# Minibinder variants against a Reichenbachiella receiver domain

The target is a response regulator receiver domain-containing protein from Reichenbachiella.

Target sequence: MKYSCVCIDDDKMFNEILEQYIKRVDFLEFGGAFSNPIEGVMAIDKLKPDILFLDVDMPEISGFTTIDALEHRPIIIMVSSHYEHERELIKAGAAKFVMKPIASPDHLSQIVKEVLAEQEV

Starting binder sequence: MTEEERENLRIAASLAIILMRRIRRNRDAPEEEKRPLLDELYEEGRKAFAEVGVEVPRPKNLEEFRERMIKAKAEAEEMLAAN

Predicted structure:
Amino acid sequence: MKYSCVCIDDDKMFNEILEQYIKRVDFLEFGGAFSNPIEGVMAIDKLKPDILFLDVDMPEISGFTTIDALEHRPIIIMVSSHYEHERELIKAGAAKFVMKPIASPDHLSQIVKEVLAEQEV
Amino acid sequence: MTEEERENLRIAASLAIILMRRIRRNRDAPEEEKRPLLDELYEEGRKAFAEVGVEVPRPKNLEEFRERMIKAKAEAEEMLAAN
Repeated sequence: MKYSCVCIDDDKMFNEILEQYIKRVDFLEFGGAFSNPIEGVMAIDKLKPDILFLDVDMPEISGFTTIDALEHRPIIIMVSSHYEHERELIKAGAAKFVMKPIASPDHLSQIVKEVLAEQEV
Repeated sequence: MTEEERENLRIAASLAIILMRRIRRNRDAPEEEKRPLLDELYEEGRKAFAEVGVEVPRPKNLEEFRERMIKAKAEAEEMLAAN
């Protein structure tokens, strides 16, 4: 069984790196990456991924606005270059908050395994 | 029109949907929370529609803003259909 993953981050390099890591983790499947959060939200309605990696601060709309706008609600992992607002993001519906960078496919695997373990209740 | 202009119209129309979802989810919020939300949502909508030549008048409240987003989205969709 594989969990489909979508990435929304205006940093295209981060999206590319994360795609490469997802493809190396055997229980994950890459579902798409979007540098525009508006396009990303609309795509999630159609793609219905299991997991969303979502950047905290994007110039067009915030991560908070993105979470609030989702009709289909994946497991949301917030990714950020800043360690602020973790508590507020979890209250808004994020499952986990992770500081950039994600260092390796093994690091990504560990992050996702921890999140999935927390969801099994 | 150019492909960039067409893409901006699609983005603006999609943003209108996103903003209307936020309004719906906050319909029962306390009035003190609605004012800063309205200001935030209006600026997001105004900027996106201005890029495609659609003016969004400043609304008095979230319901009026919702009506403005419905109209602005329809206008953008008409512009896309004309191509």

All structures and binding effects described here are model predictions, and experiments might show something different.

Step 1. A48M, in binder helix 2, is predicted to strengthen binding. The alanine has no consistent contact with the target, whereas the longer methionine just reaches target I38. It may extend the hydrophobic cover that binder helix 1 gives this residue, although so light a contact is only a tentative explanation. The A48M variant becomes the current lead.

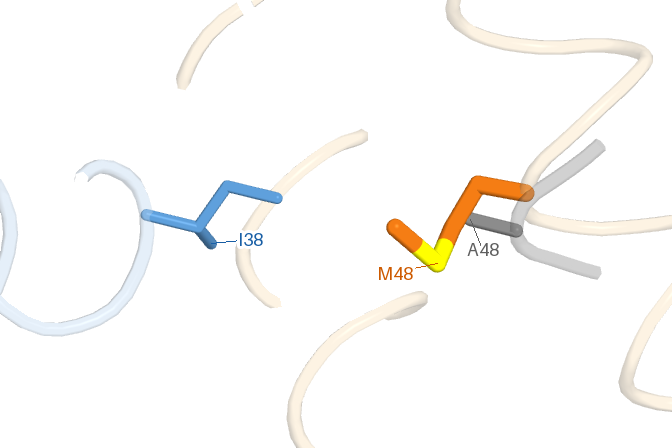
A48M beside target I38, with the old side chain in gray, the new one in orange and the target in blue. These views use one predicted model apiece and draw its polar contacts as dashes; the text follows the consensus of the predictions, so the two can differ.

Step 2. R22M, in binder helix 1, is predicted to weaken binding greatly. The arginine lies against target F64, T65 and D68, donating a hydrogen bond to T65 and forming a salt bridge with D68. With methionine, the binder cannot be placed reliably on the target. Methionine keeps a long, flexible chain but lacks the charged tip, which suggests that nonpolar contact alone is insufficient here.

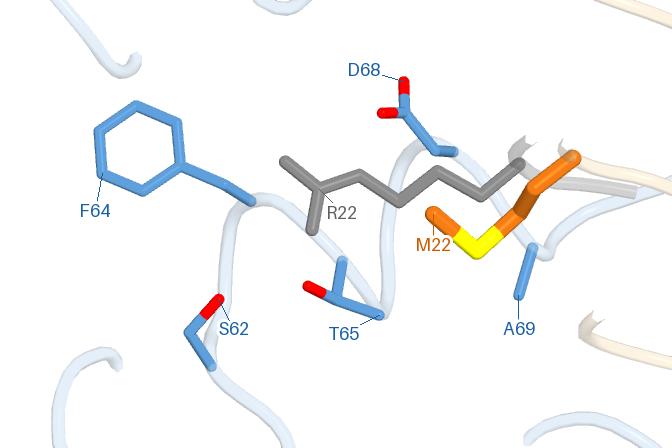
R22M with target S62, F64, T65, D68 and A69.

Step 3. With R21W in helix 1, predicted affinity decreases sharply. Binder R21 forms salt bridges with target D45 and E71, hydrogen bonds to the backbone of target A69, and rests against A69 and E71. The tryptophan variant has no dependable binding mode. A rigid, neutral ring cannot pair with these carboxylates, and its bulk may also fit poorly between them.

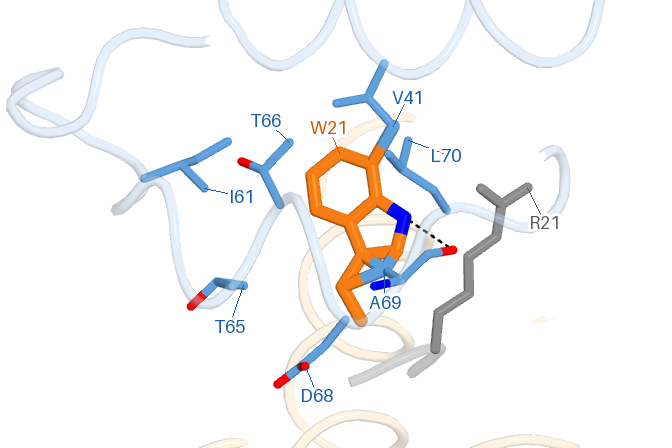
R21W with nearby target residues, including V41, T65, D68 and A69.

Step 4. S14I and R24N, made together in helix 1, are predicted to be strongly deleterious. In the current lead, S14 sits against target M42 and R24 forms a salt bridge with target E71. The variant's placement is too uncertain to assign new contacts. Branched isoleucine could crowd M42, and asparagine gives up the positive charge, but the effects cannot be separated.

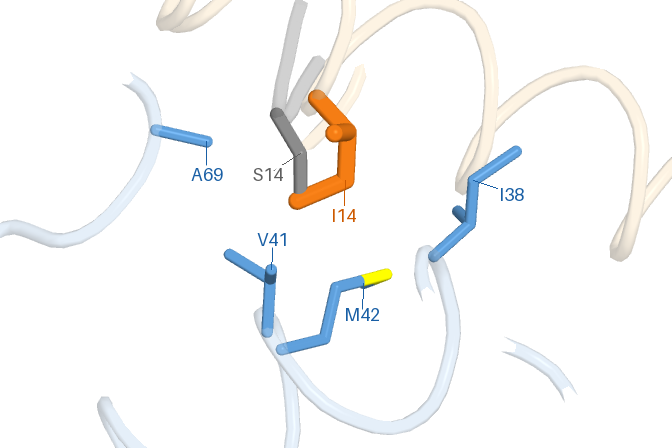
S14I with target I38, V41, M42 and A69, the previous binder superposed on the variant.

Step 5. Combining I18A and R25M in helix 1 is predicted to weaken binding substantially. Binder I18 nestles among target I38, V41, I61 and A69. Binder R25 hydrogen bonds to the backbone of target D68 and L70 and pairs with E71, despite the nearby positive charge of target R73. No trustworthy arrangement emerges for the variant. Lost hydrophobic bulk, lost polar bonds or both could be responsible.

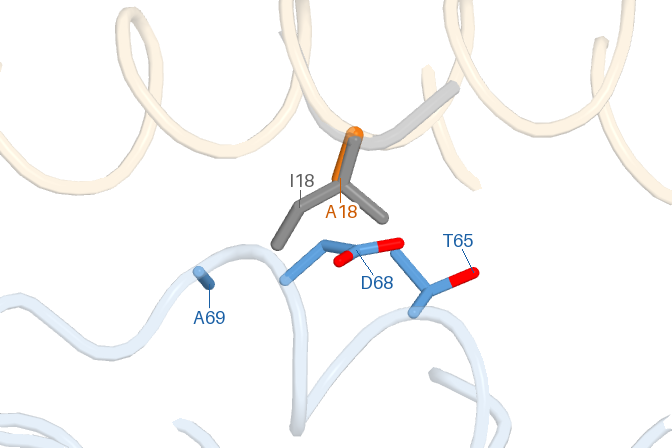
I18A with target T65, D68 and A69, the previous binder overlaid on the variant.

Step 6. R22Q causes a large decrease in predicted affinity. The arginine's contacts with target F64, T65 and D68 give way to a poorly defined complex. Glutamine can donate hydrogen bonds, but it is shorter and uncharged. Taken with R22M, this suggests that the site needs reach combined with a positive charge for target D68.

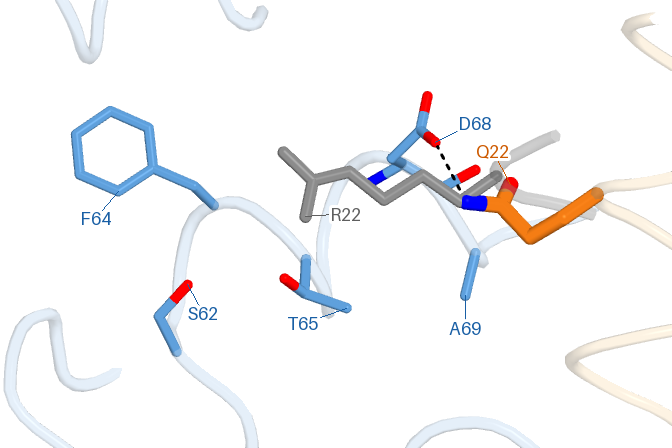
R22Q with target S62, F64, T65, D68 and A69.

Step 7. The helix 2 charge reversals E40R and E44R are together predicted to be highly deleterious. Binder E40 hydrogen bonds to target S62, and binder E44 lies against I61 in the same target loop. Where the arginines would sit is unresolved. Although the target has many acidic residues, this loop may suit hydrogen bond acceptors better than long cations. Neither mutation can be singled out.

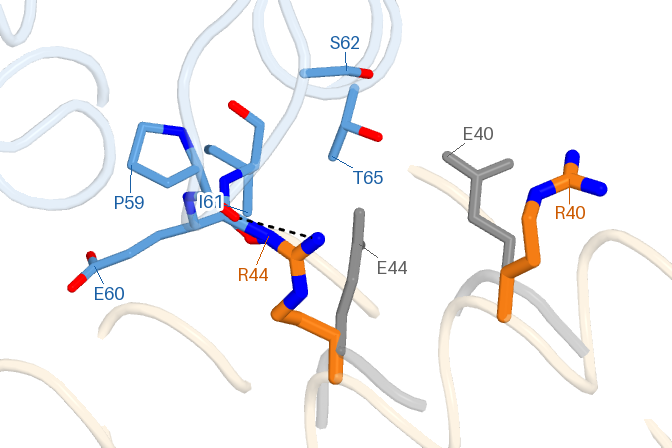
E40R and E44R with target P59, E60, I61, S62 and T65.

Step 8. R25E in helix 1 with E44Y in helix 2 is predicted to weaken binding markedly. The lead uses R25 to engage target D68, L70 and E71, and E44 to contact target I61; the variant has no reliable orientation. Glutamate at 25 might complement target R73, but it cannot donate hydrogen bonds to the backbone and would face the acidic D68 and E71. The bulky tyrosine may carry its own cost.

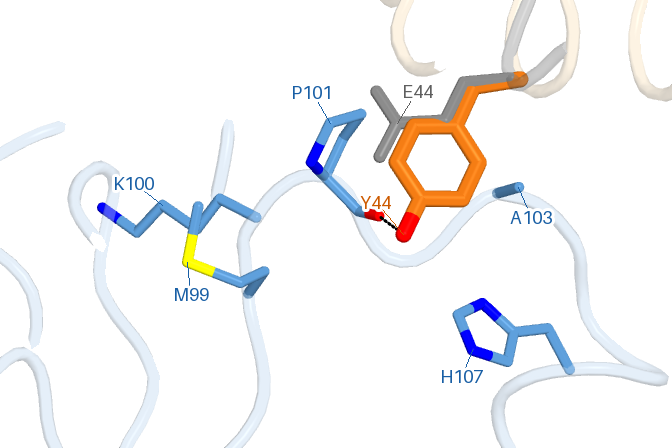
E44Y with target M99, K100, P101, A103 and H107, the previous binder superposed on the variant.

Step 9. Predicted affinity decreases steeply with I18Y. The isoleucine occupies the hydrophobic patch formed by target I38, V41, I61 and A69, and with tyrosine the binder no longer settles convincingly on the target. The ring is probably too large for the space, and its hydroxyl may be costly to bury among nonpolar side chains.

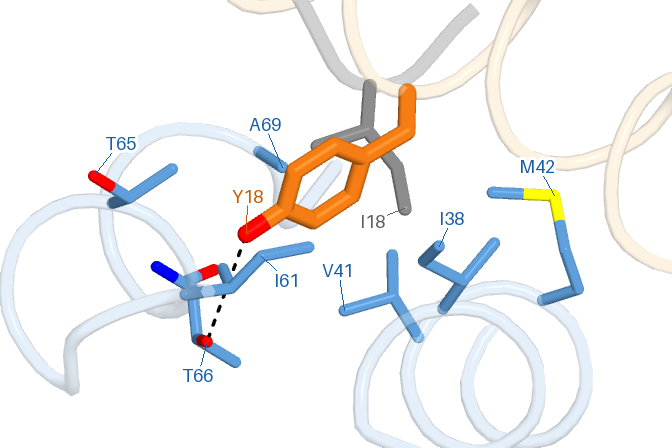
I18Y with target I38, V41, M42, I61, T65, T66 and A69.

Step 10. R21K is predicted to be deleterious. Lysine retains the charge that arginine presents to target D45 and E71, yet the complex is too uncertain to show what it contacts. Charge alone appears insufficient: arginine's broad guanidinium group can engage these acids and the backbone of target A69 at once, which is harder for a compact amine.

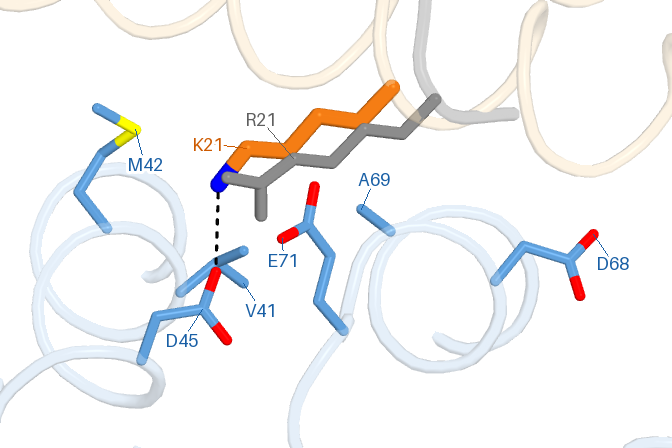
R21K with target V41, M42, D45, D68, A69 and E71.

Step 11. I11L in helix 1 and L37I in helix 2 are together predicted to strengthen binding greatly. Binder I11 contacts target I38, while L11 reaches target E39 as well, and binder I18 gains contact with target M42. Binder residue 37 has no persistent target contact before or after. Leucine's different branching may seat helix 1 more snugly, but an indirect contribution from L37I cannot be excluded. Both mutations join A48M in the current lead.

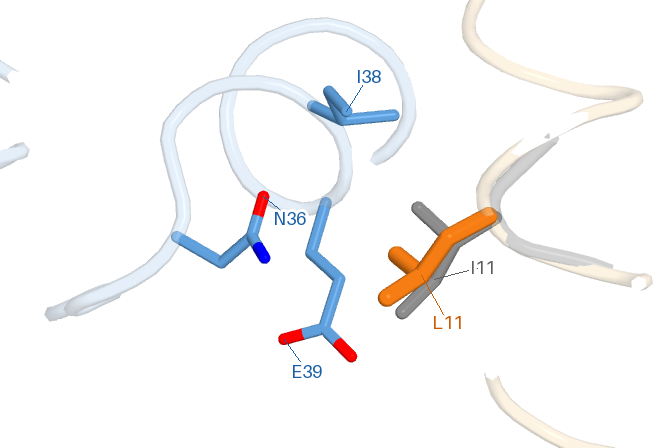
I11L with target N36, I38 and E39.

Step 12. R21K, now made in the updated lead, again decreases predicted affinity. Lysine keeps the salt bridge with target D45 and still touches A69, but loses the E71 salt bridge and the hydrogen bond to the A69 backbone. Elsewhere, binder I18 loses contact with target A69 and binder R25 loses its bond to the target D68 backbone, while binder L11 picks up target N36. This supports the idea that arginine ties together target groups that lysine cannot span.

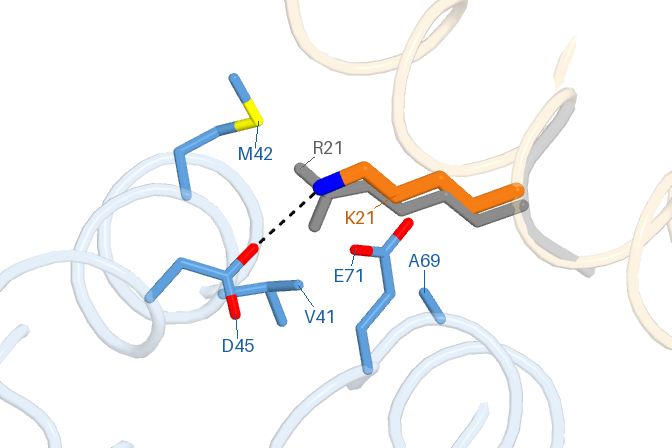
R21K with target V41, M42, D45, A69 and E71.

Step 13. R21E with R22G is predicted to be severely deleterious. The binder adopts a different pose, in which residue 21 leaves target D45 and E71 to lie against I61 and T65 and hydrogen bond to S62 and T65. Glycine at 22 keeps none of the arginine's contacts with target F64, T65 and D68. Charge repulsion and the missing side chain plausibly both contribute, and the new hydrogen bonds do not appear to compensate.

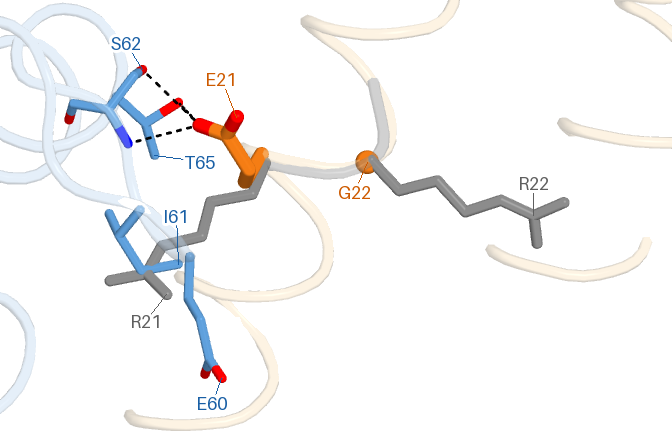
R21E and R22G with target E60, I61, S62 and T65, the previous binder overlaid on the variant.

Step 14. E40H, in helix 2, is predicted to weaken binding considerably. The glutamate's hydrogen bond to target S62 disappears, and histidine only grazes target T65. Helix 1 also loses the contacts of I18 with target M42 and R22 with target F64, along with the hydrogen bond from N26 to target D68. Binder E40 may therefore help hold the whole binder at a favorable angle.

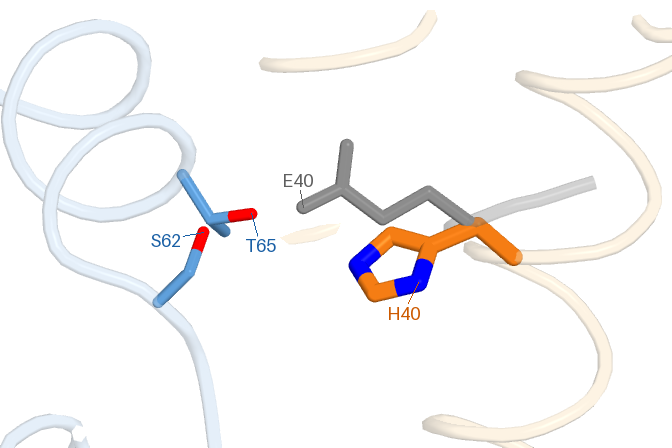
E40H with target S62 and T65.

Step 15. With E51K in helix 2, predicted affinity increases. Neither glutamate nor lysine makes a lasting contact with the target, so direct contacts do not explain the result. A more positive binder might better complement the acidic target surface at a distance, but this is conjecture. E51K is carried forward in the current lead.

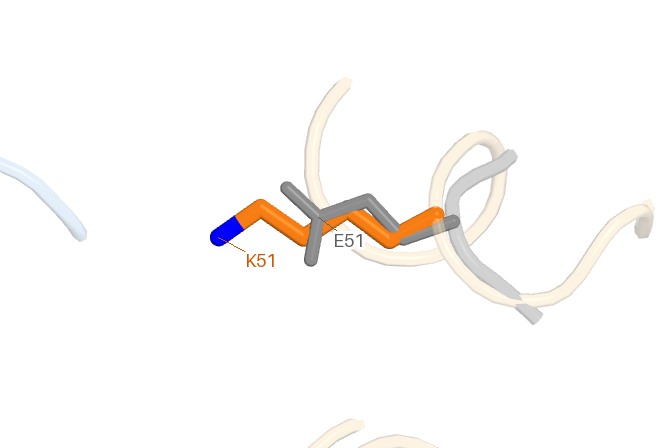
E51K, with no target residue close enough to be drawn.

Step 16. I18Y, repeated in the lead that carries E51K, is predicted to be strongly deleterious. Binder I18 now touches target M42 as well as I38, V41, I61 and A69, and tyrosine again leaves the binding mode undetermined. The same outcome in different backgrounds points to a local mismatch with this patch.

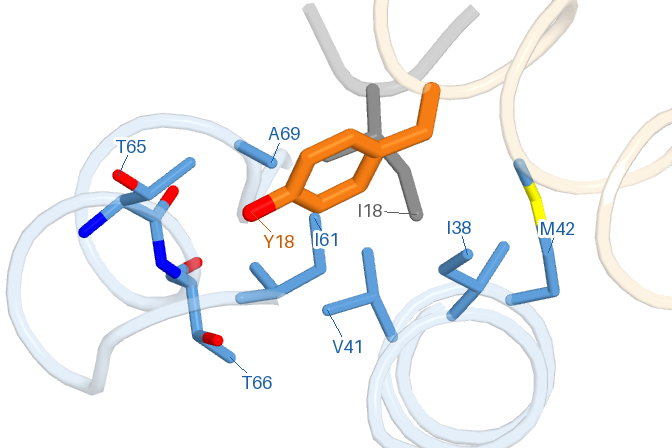
I18Y among target I38, V41, M42, I61, T65, T66 and A69.

Step 17. I18F also brings a large decrease in predicted affinity. The isoleucine's fit in the hydrophobic patch is replaced by an uncertain placement, as with tyrosine. Because phenylalanine has no hydroxyl, burial of a polar group cannot be the whole explanation at this position. The size and flat shape of an aromatic ring are the likelier problem.

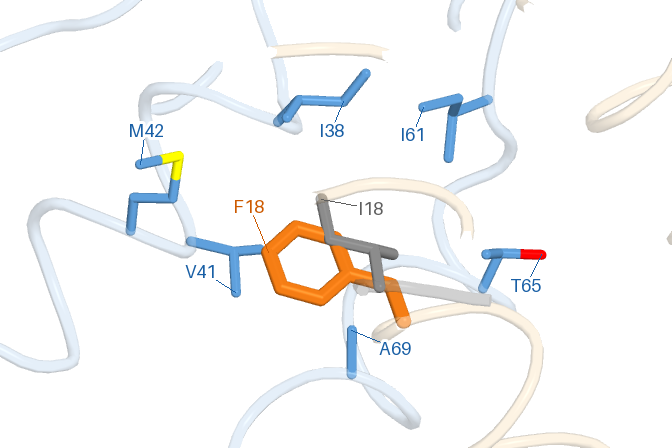
I18F with target I38, V41, M42, I61, T65 and A69.

Step 18. S14G, in helix 1, is predicted to weaken binding sharply. Serine rests against target M42, whereas glycine only brushes target I38 and M42. Removing the side chain probably loosens the fit, and glycine's flexibility may destabilize the helix. Even a small polar residue can thus provide useful contact with a hydrophobic surface.

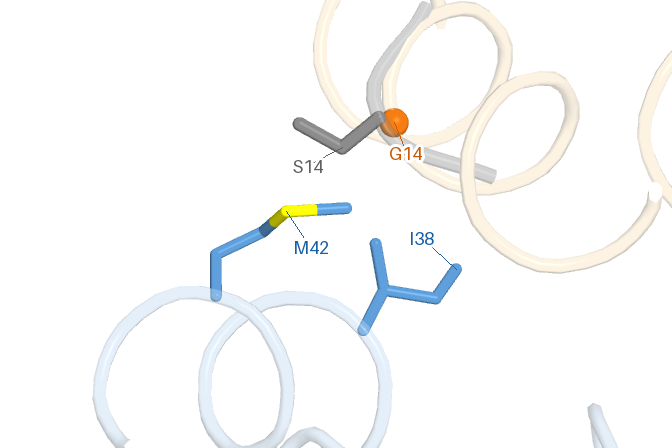
S14G with target I38 and M42.

Step 19. I18A together with E44Y is predicted to be highly deleterious. In the current lead, I18 fills the hydrophobic patch, while E44 lies against target I61 and T65 and hydrogen bonds to T65 and the S62 backbone. The variant cannot be positioned with any certainty. Alanine probably leaves a cavity, and tyrosine is unlikely to reproduce the carboxylate's bonds, but neither mutation is tested alone.

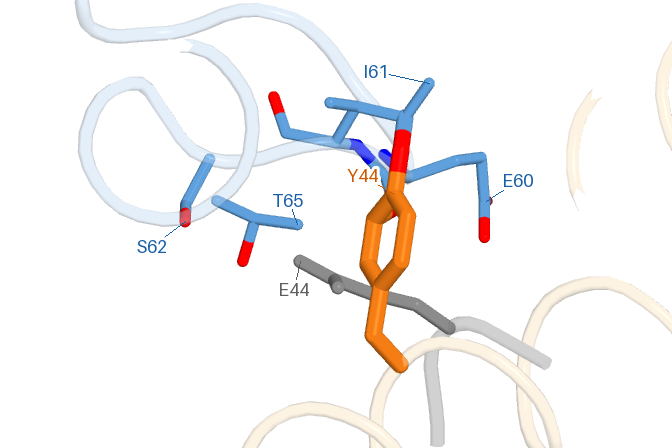
E44Y with target E60, I61, S62 and T65.

The best design overall is the lead from step 15, carrying I11L, L37I, A48M and E51K. Its predicted affinity is much higher than that of the starting binder, and its interface is modelled with confidence.

Final binder sequence: MTEEERENLRLAASLAIILMRRIRRNRDAPEEEKRPILDELYEEGRKMFAKVGVEVPRPKNLEEFRERMIKAKAEAEEMLAAN

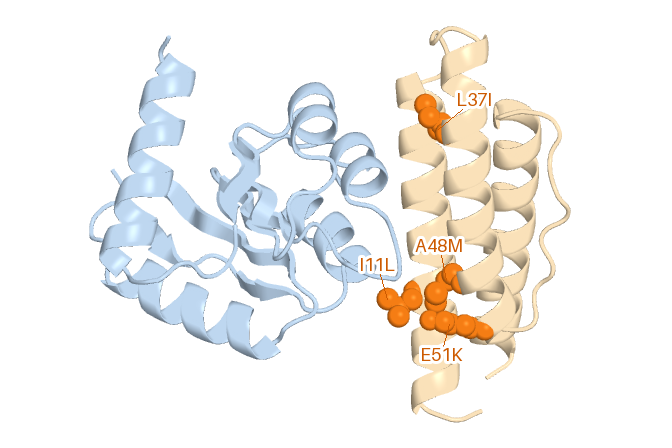
The whole final complex, with the target in pale blue, the binder in pale orange and side chains that differ from the start as orange spheres.

The predictions favor a binder whose helix 1 covers target I38, V41, M42, I61 and A69 with closely fitting, mostly aliphatic side chains. Isoleucine suits the central binder position 18, supported by L15 and I17, and serine is preferred to glycine at 14. Leucine at 11, tested only alongside isoleucine at 37, and methionine at 48 are favored near target I38. Lysine at 51 is favored without any steady target contact.

Beside this patch, the predictions favor arginines facing target D45, D68 and E71. The evidence is clearest at binder positions 21 and 22, and even lysine falls short at 21. Binder R24, R25 and N26 add polar contacts whose individual importance is untested. On helix 2, glutamate at 40 suits target S62, and glutamate at 44 probably suits target S62 and T65, although it is only changed in combination.

The changes to avoid, by these predictions, are aromatic rings at binder position 18, glycine at 14, loss of arginine at 21 or 22, and loss of the carboxylate at 40.